# Changing a nanobody against a GAF domain-containing protein

The target is a GAF domain-containing protein from Alteromonadaceae: MLSKSPISTSLLTKQQLLSVIDAQTEIIRKHLNPTQIMERMAELASDLTFASGGVVELAEGDEMVYMAATGLARNNIGLRLKANTSLSGLCIQKGQVLNCQDANTDNRVDAEACERVGLRSMLVVPLQTDGQLVGVLKVFSAKTNAFDDVDVQILQLIASVISAAIASGGAR

The starting nanobody, numbered sequentially along its chain: EVQLVESGGGLVQAGGSLRLSCVASGITLSTFYNAWYRQPPGNERDWVATIIDDNTTYADSVKGRFTVSRDNAKNTLYLQMNSLEPEDTATYYCWDFYRNIWGQGTLVTVSS

Folding the sequences together gives this model.
């Protein structure tokens, strides 16, 4: 289990960086398809941020669709939620990283949905291909205030891997 | 111009079958993520079926009756519709993830 260390303004840990590189190598060596990549990356995101679970969601019409889900969300693959009532949809709308420190006090989240699964905080980063916002990478925790700026950097790095994978599978 | 073109709609009796086709014009269909939606007369557009890589998922109302598939060699997405019911009457649209575009629709009418 990796521990979070106090960061300097520019450094992720060597172990975090090597974990991402190892995952990228696995993707290439095993010829993983986009679904497999999203599953692997959701696991990695959850592991490196010490989250209670990780999710990759893609936008389809007015909905966000759970493409990969780990931990507490592992039974939610295929779940469809209206984008306009979720933090994930807001992340795509704004094109910004969103950090929810406490689902019970954050007006941007569906408090009932979070309560049903025991989620108290979450971190959501956008996925972007060819200038188009297409989805999110999200991690969440049963604890409040679980995610900091290092976790943002980790998720953004992992999101870039996911984005590259789905971009290469898009046009022929 | 870039567009998706659906075909194969028409009038069919309840219990019958149809196969819808969707062909991209000006681009190649994504081999990753496509979907079918339908809009019943006077109603909102509803999700029908999705194909992601080789995995398919379906709305509860069509499970076991409809099958989505993709033929990459023909740049075509298909929806096989069996055991059609009058409630399946709608304009059917295909959707492509890569460009986030919709087709013009093909009308399916199921008579009792």
């Amino acid at each position: 289990m990796l521990s979070k260390s106090p960061i300097s303004t520019s450094l992720l840990t060597k172990q975090q960086l090597l974990s991402v590189i190892d995952a990228q190598t696995e993707i290439i060596r095993k010829h993983l398809n986009p679904t497999q990549i999203m599953e692997r990356m959701a696991e990695l995101a959850s592991d490196l941020t010490f989250a209670s679970g990780g999710v990759v969601e893609l936008a389809e019409g007015d909905e966000m669709v759970y493409m990969a889900a780990t931990g507490l969300a592992r039974n939610n693959i295929g779940l469809r939620l209206k984008a306009n009532t979720s933090l994930s949809g807001l992340c795509i709308q704004k094109g910004q990283v969103l950090n929810c420190q406490d689902a019970n006090t954050d007006n941007r989240v569906d408090a009932e949905a979070c309560e049903r699964v025991g989620l108290r905080s979450m971190l959501v980063v956008p996925l972007q291909t060819d200038g188009q916002l297409v989805g999110v990478l999200k991690v969440f925790s049963a604890k409040t205030n679980a995610f900091d700026d290092v976790d943002v950097q980790i998720l953004q790095l992992i999101a870039s891997v996911i984005s590259a994978a789905i971009a290469s599978g898009g046009a022929r | 111009e870039v567009q998706l073109v659906e075909s194969g709609g028409g009038l069919v009796q309840a219990g019958g079958s149809l196969r819808l086709s969707c062909v991209a014009s000006g681009i190649t269909l994504s081999t990753f993520y496509n979907a079918w939606y339908r809009q019943p007369p006077g109603n909102e557009r509803d999700w029908v079926a999705t194909i992601i890589d080789d995995n398919t998922t379906y709305a509860d109302s069509v499970k076991g009756r409809f099958t989505v598939s993709r033929d990459n060699a023909k740049n075509t997405l298909y929806l096989q519709m069996n055991s059609l019911e009058p409630e399946d009457t709608a304009t059917y649209y295909c959707w492509d993830f890569y460009r986030n575009i919709w087709g013009q629709g093909t009308l399916v009418t199921v008579s009792s």

Every structure and effect on binding here is a prediction, presumably a reasonable guess, and none has been measured.

## A to H at position 35

Is A to H at position 35 an upgrade? No, it is predicted to be a large downgrade. The binder's A35, in CDR1, only grazes the target's E60, and with histidine there the nanobody has no convincing placement. The ring probably needs more room than this spot offers, so alanine stays.

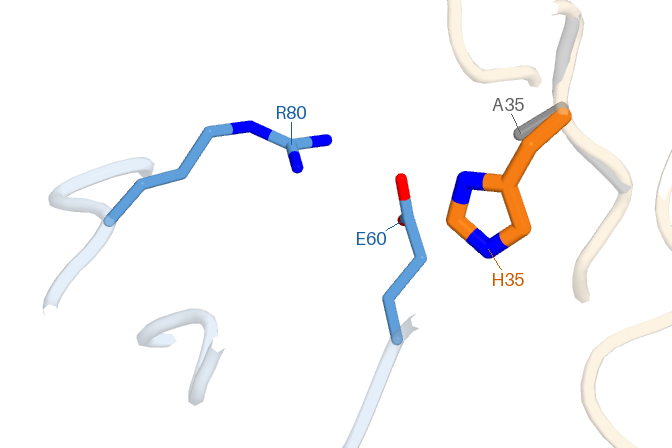
A to H at position 35 near the target's E60 and R80, with the old side chain gray, the new one orange and target residues blue. These views use one predicted model apiece and draw its polar contacts as dashes; a bond that most other predictions lack is treated as absent in the text.

## T to L at position 31 and N to S at position 100

Is this binder improved by T to L at position 31 and N to S at position 100? It appears so: predicted binding improves, and this mutant becomes the parent.

In CDR1, leucine gives up threonine's hydrogen bond to the backbone of the target's G169 and finds no lasting contact. In CDR3, serine hydrogen-bonds to the target's Q132, which asparagine only brushed. Elsewhere, the binder's F32 trades the target's M38 and L58 for G169, its Y37 settles against the target's G61 and E63, and its Y33 leaves the target's M67. The changes arrive together, so neither gets sole credit.

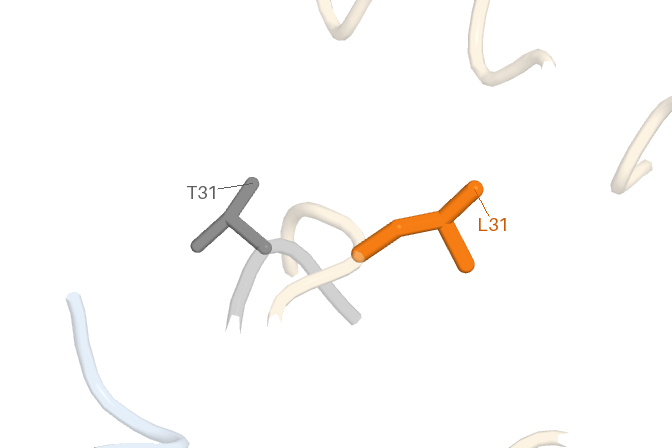
T to L at position 31, with no target residue close enough to draw.

## L to S at position 31

Does L to S at position 31 leave binding intact? No, it impairs predicted binding, and the parent keeps leucine.

Neither side chain steadily touches the target, yet the nanobody shifts. Its F32 gains the target's M38, L58 and I166, while its A35 and Y37 lose contacts around the target's E60 and G61. Leucine may help position CDR1 indirectly.

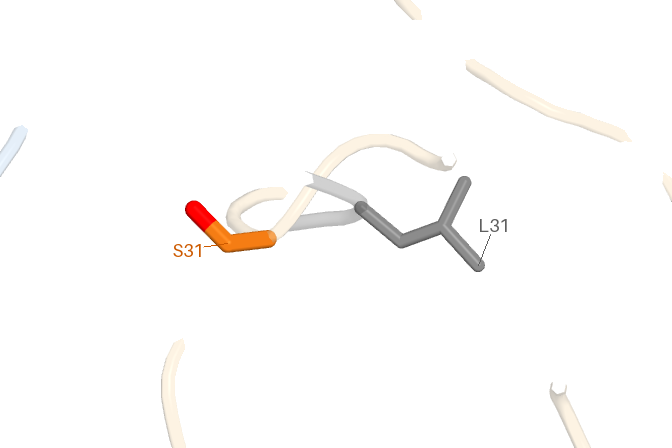
L to S at position 31, with the parent laid onto the new pose and no target residue nearby.

## W to T at position 95

The verdict on W to T at position 95? Highly detrimental in the prediction. The binder's W95, in CDR3, lies against the target's A59, E60 and G61, and the mutant finds no reliable way to dock. Threonine is probably too small to replace that broad ring surface, so tryptophan stays.

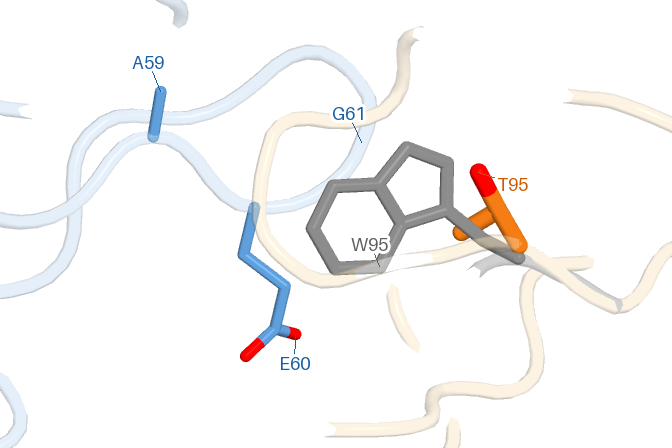
W to T at position 95, beside the target's A59, E60 and G61.

## L to S at position 31 and D to W at position 53

Could L to S at position 31 with D to W at position 53 weaken the interaction? Yes, the pair is expected to weaken it, and the parent stands.

In CDR2, position 53 exchanges a salt bridge with the target's R172 for packing against P34 and M38. The new S31 only skims the target. The binder's Y37 loses its packing with the target's G61 and E63, and its R45 loses a backbone hydrogen bond to the target's K82. Serine at 31 already hurts alone, so tryptophan need not be at fault.

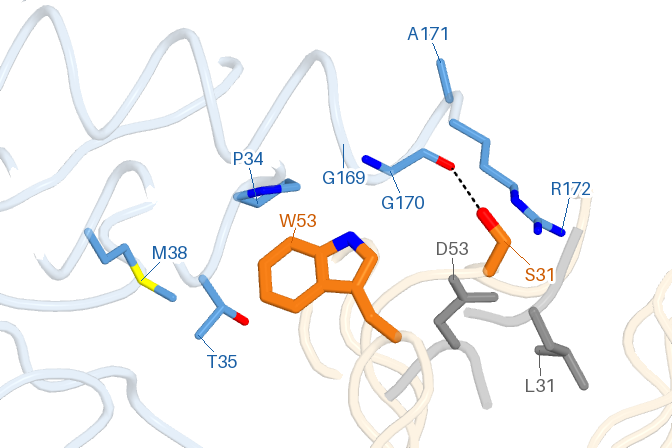
D to W at position 53 and L to S at position 31, with target residues including P34, M38, G169 and R172.

## F to I at position 97

Where does F to I at position 97 stand relative to the parent? Far behind in predicted binding, so it is dropped. The binder's F97, in CDR3, covers a hydrophobic patch formed by the target's L58, V134 and I166. Isoleucine is hydrophobic too, but gives no credible complex, suggesting that the reach and flat shape of the ring matter.

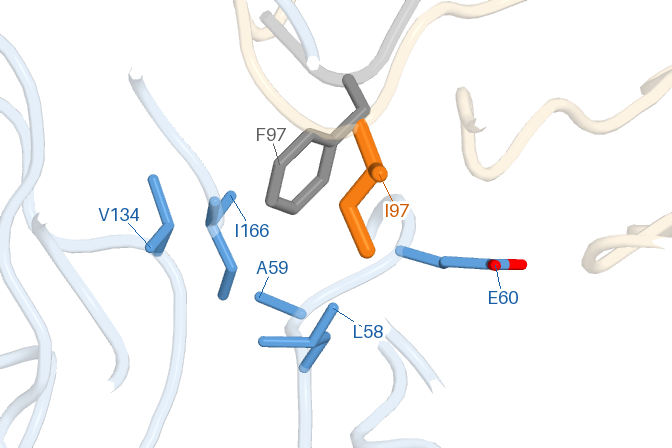
F to I at position 97, with target residues including L58, V134 and I166.

## F to Y at position 32

Is F to Y at position 32 an upgrade? No, the computed result is a steep downgrade. The parent's F32, in CDR1, rests against the target's G169 and R172. Tyrosine adds only a hydroxyl, yet leaves the binding arrangement uncertain. That polar group may lack room or a hydrogen-bond partner, and phenylalanine stays.

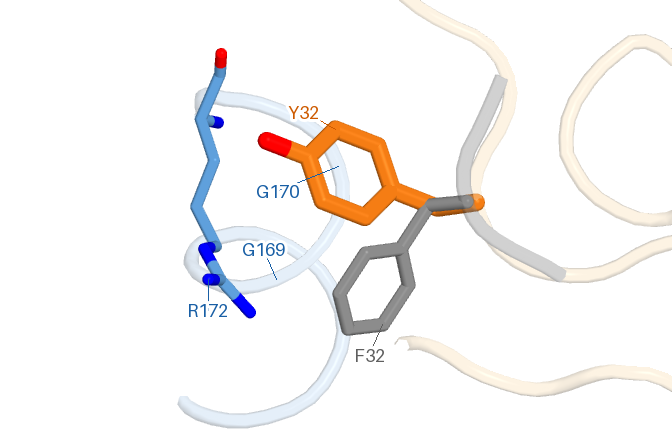
F to Y at position 32, beside the target's G169, G170 and R172.

## L to S at position 31 and D to G at position 54

Is the binder improved by L to S at position 31 and D to G at position 54? It appears not; modelled binding worsens, and neither is kept.

Position 54, in CDR2, has no stable target contact with either residue, and the new S31 just brushes the target's G170. The binder's F32, Y37 and R45 lose contacts with the target's G169, G61 and K82, respectively. This resembles the other S31 mutants, leaving glycine's own effect unclear.

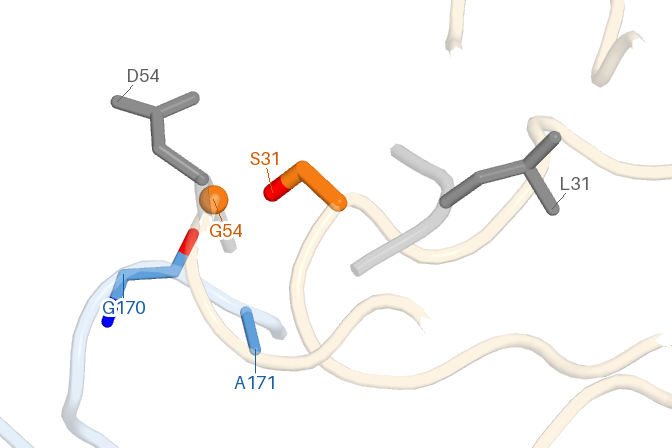
L to S at position 31 and D to G at position 54, with the target's G170 and A171.

## T to H at position 50 and Y to I at position 98

Do T to H at position 50 and Y to I at position 98 leave binding intact? No, they severely impair predicted binding, and both are discarded.

The parent's T50, in CDR2, hydrogen-bonds to the target's E60 and R80. Its Y98, in CDR3, lies against the target's I166 and G170 and hydrogen-bonds to their backbones. The mutant has no dependable fit. Histidine may crowd a polar site and isoleucine lacks tyrosine's hydroxyl, so either could be responsible.

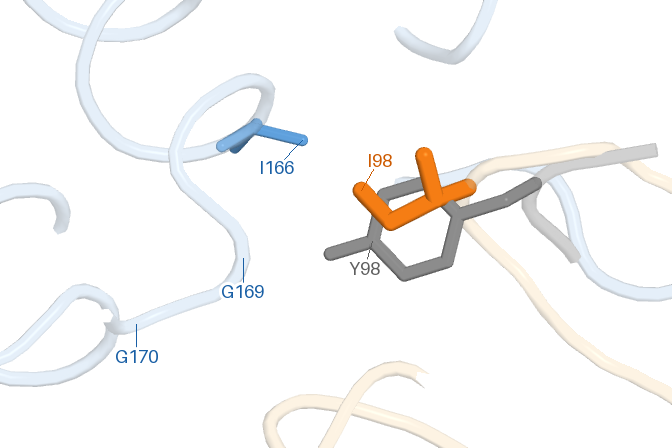
Y to I at position 98, beside the target's I166, G169 and G170.

## Y to H at position 98

The verdict on Y to H at position 98? Detrimental to computed binding, so tyrosine stays. Histidine touches the target's G169 and hydrogen-bonds to its backbone, replacing tyrosine's contacts with I166 and G170. The binder's I52 also picks up the target's M67. The shorter ring seems unable to reach tyrosine's partners, and the new contacts apparently do not compensate.

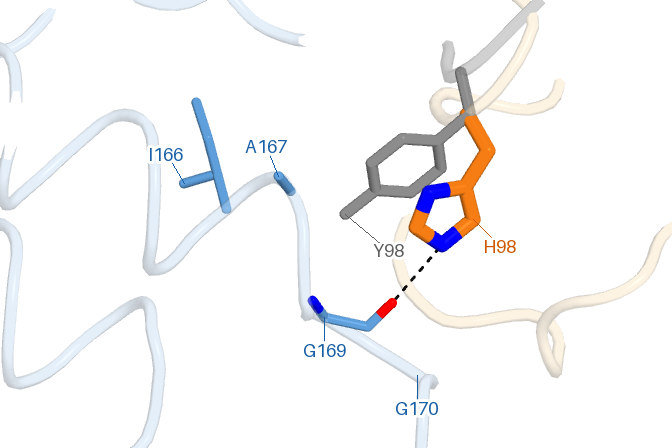
Y to H at position 98, with the target's I166, A167, G169 and G170.

## D to W at position 53

Could D to W at position 53 alone weaken the interaction? Unlikely; it is predicted to strengthen it greatly, and this mutant becomes the parent.

Aspartate's salt bridge with the target's R172 gives way to a large ring lying against P34, M38 and G169, all in target helices. Covering this nonpolar surface plausibly pays more than a charge pair that competes with water. The binder's F97 gains a backbone hydrogen bond to the target's Q132 but leaves L58. Its Y37 loses packing with the target's E60, and its Y98 loses the hydrogen bond to the target's I166.

The earlier W53 mutant differs from this one only by serine at 31, showing how one change can hide the benefit of another.

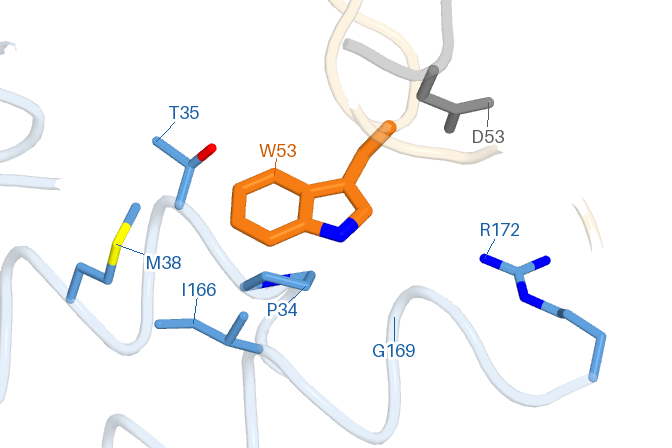
D to W at position 53, with target residues including P34, M38, G169 and R172.

## A to F at position 35 and F to L at position 97

Where does the mutant with A to F at position 35 and F to L at position 97 stand? Far behind the new parent in predicted binding, so it is set aside.

The parent's A35 sits against the target's E60, and its F97 against the target's V134 and I166. No trustworthy complex emerges for the mutant. Added bulk at 35 and a missing ring at 97 both echo earlier losses, though their shares cannot be separated.

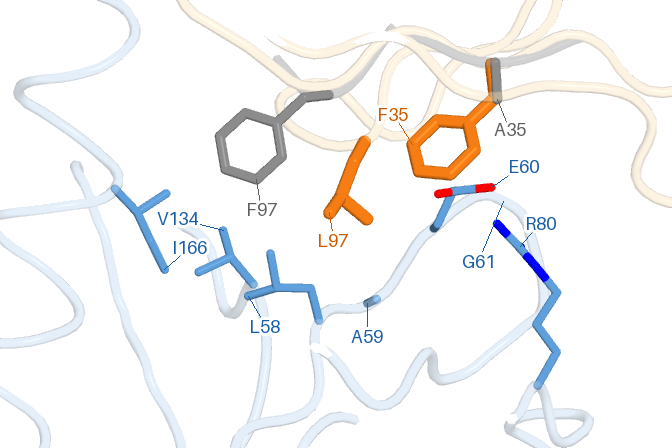
A to F at position 35 and F to L at position 97, with target residues including E60, V134 and I166.

## L to S at position 29 and W to N at position 95

Is L to S at position 29 with W to N at position 95 an upgrade? No, it is a major predicted downgrade, and the parent stands.

The binder's L29, in CDR1, hardly reaches the target's G170, while its W95 covers the target's E60 and G61. The mutant cannot be placed reliably. Losing the tryptophan ring is a plausible cause, as with threonine, but serine may contribute.

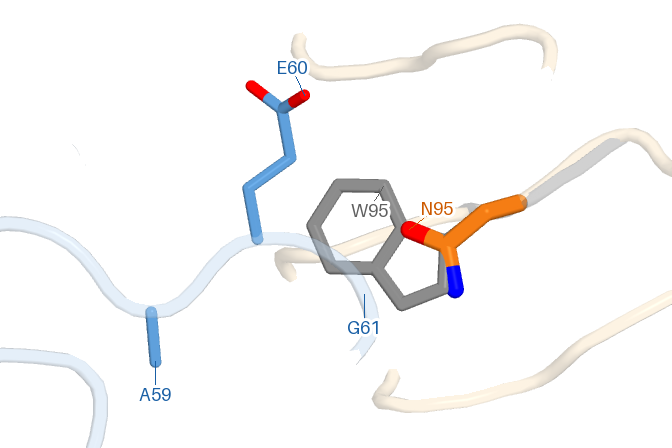
W to N at position 95, beside the target's A59, E60 and G61.

## Y to R at position 33 and T to W at position 50

Is the binder improved by Y to R at position 33 and T to W at position 50? It appears not; modelled binding worsens sharply, and neither is kept.

The parent's Y33, in CDR1, lies against the target's L58 and E60, and joins the binder's T50 in hydrogen-bonding to that glutamate. Arginine might seem a natural partner for it, but the mutant has no clear docking position. The geometry of those bonds may matter more than charge, or tryptophan may simply not fit.

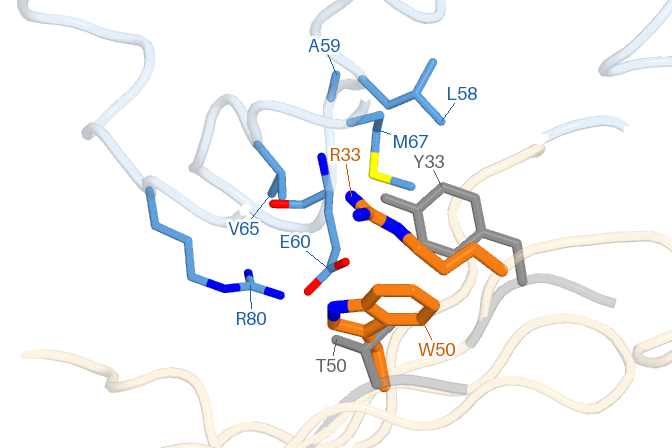
Y to R at position 33 and T to W at position 50, with target residues including L58, E60, M67 and R80.

## Y to K at position 33 and A to K at position 35

Do Y to K at position 33 and A to K at position 35 leave binding intact? No, they are expected to impair it badly, and both are dropped. Each original residue touches the target's E60, and the lysines yield no convincing complex despite their complementary charge. Long, flexible chains probably cannot reproduce the close fit of a ring and a methyl group.

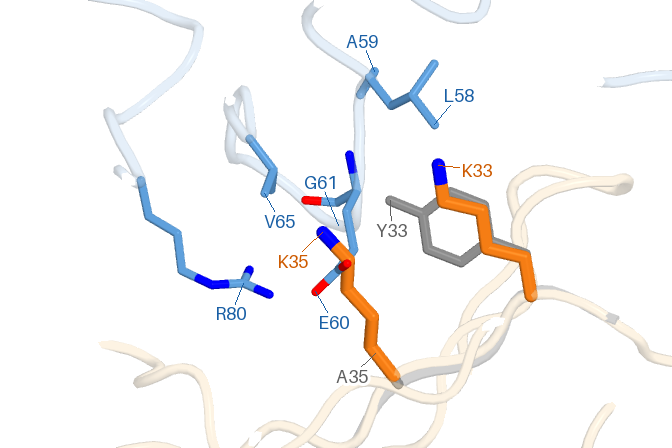
Y to K at position 33 and A to K at position 35, with target residues including L58, E60 and R80.

## L to N at position 29

The verdict on L to N at position 29? Strongly detrimental in the prediction, so leucine stays. The mutant has no settled placement, which leucine's faint contact with the target's G170 does not explain. A hydrophobic residue here may support the shape of CDR1, an idea that also fits the mutant carrying serine at 29.

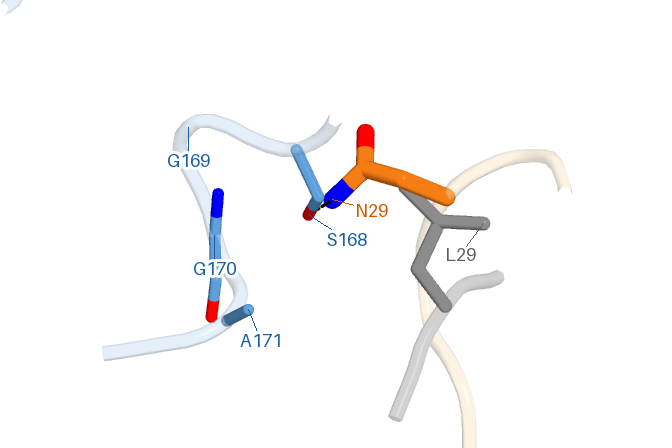
L to N at position 29, near the target's S168, G169, G170 and A171.

## S to D at position 100

Could S to D at position 100 weaken the interaction? Yes, it is predicted to weaken it greatly, and serine stays. The parent's S100 only lightly touches the target's G61 and Q132, yet aspartate leaves no reliable bound arrangement. The similarly sized but neutral asparagine is tolerated in the starting design, so the likely trouble is negative charge near the target's acidic E60, D62 and E63.

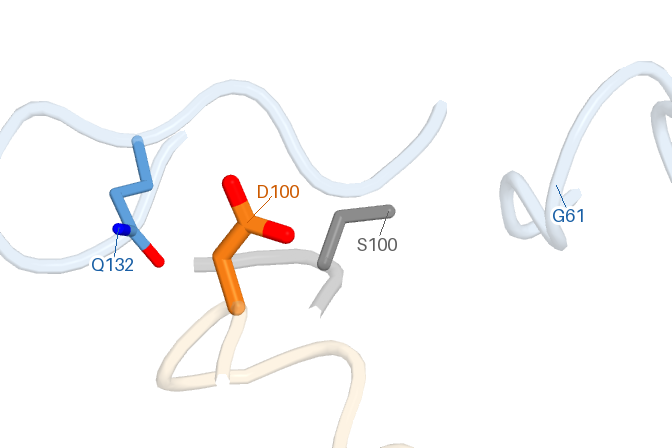
S to D at position 100, beside the target's G61 and Q132.

## The resulting nanobody

The best design carries T to L at position 31, D to W at position 53 and N to S at position 100. It is predicted to bind far better than the start, with a confidently modelled interface.

Its sequence: EVQLVESGGGLVQAGGSLRLSCVASGITLSLFYNAWYRQPPGNERDWVATIIWDNTTYADSVKGRFTVSRDNAKNTLYLQMNSLEPEDTATYYCWDFYRSIWGQGTLVTVSS

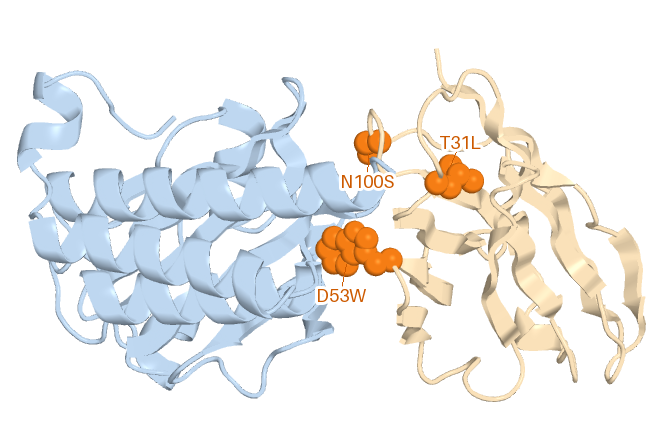
The final complex, with the target pale blue, the binder pale orange and the changed side chains as orange spheres.

## What this target wants from a binder

The predictions favor surrounding the target's E60 with neutral hydrogen-bond donors, supplied here by the binder's Y33, Y37, W47 and T50. A small residue at binder position 35 and a broad tryptophan ring at 95 complete that site.

They also favor aromatic rings on the target's nonpolar surfaces. The binder's W53, the clearest single gain, covers the target's P34 and M38, its F97 covers the target's V134 and I166, and its F32 meets the target's G169 and G170. Tyrosine is preferred to histidine at binder position 98, and leucines at 29 and 31 are favored despite making little direct contact.

The predictions argue against bulk at binder position 35, losing the rings at 95 or 97, a hydroxyl on F32, asparagine at 29, serine at 31 and negative charge at 100. Positive residues at 33 and large ones at 50 also look risky, though they appear only alongside other changes.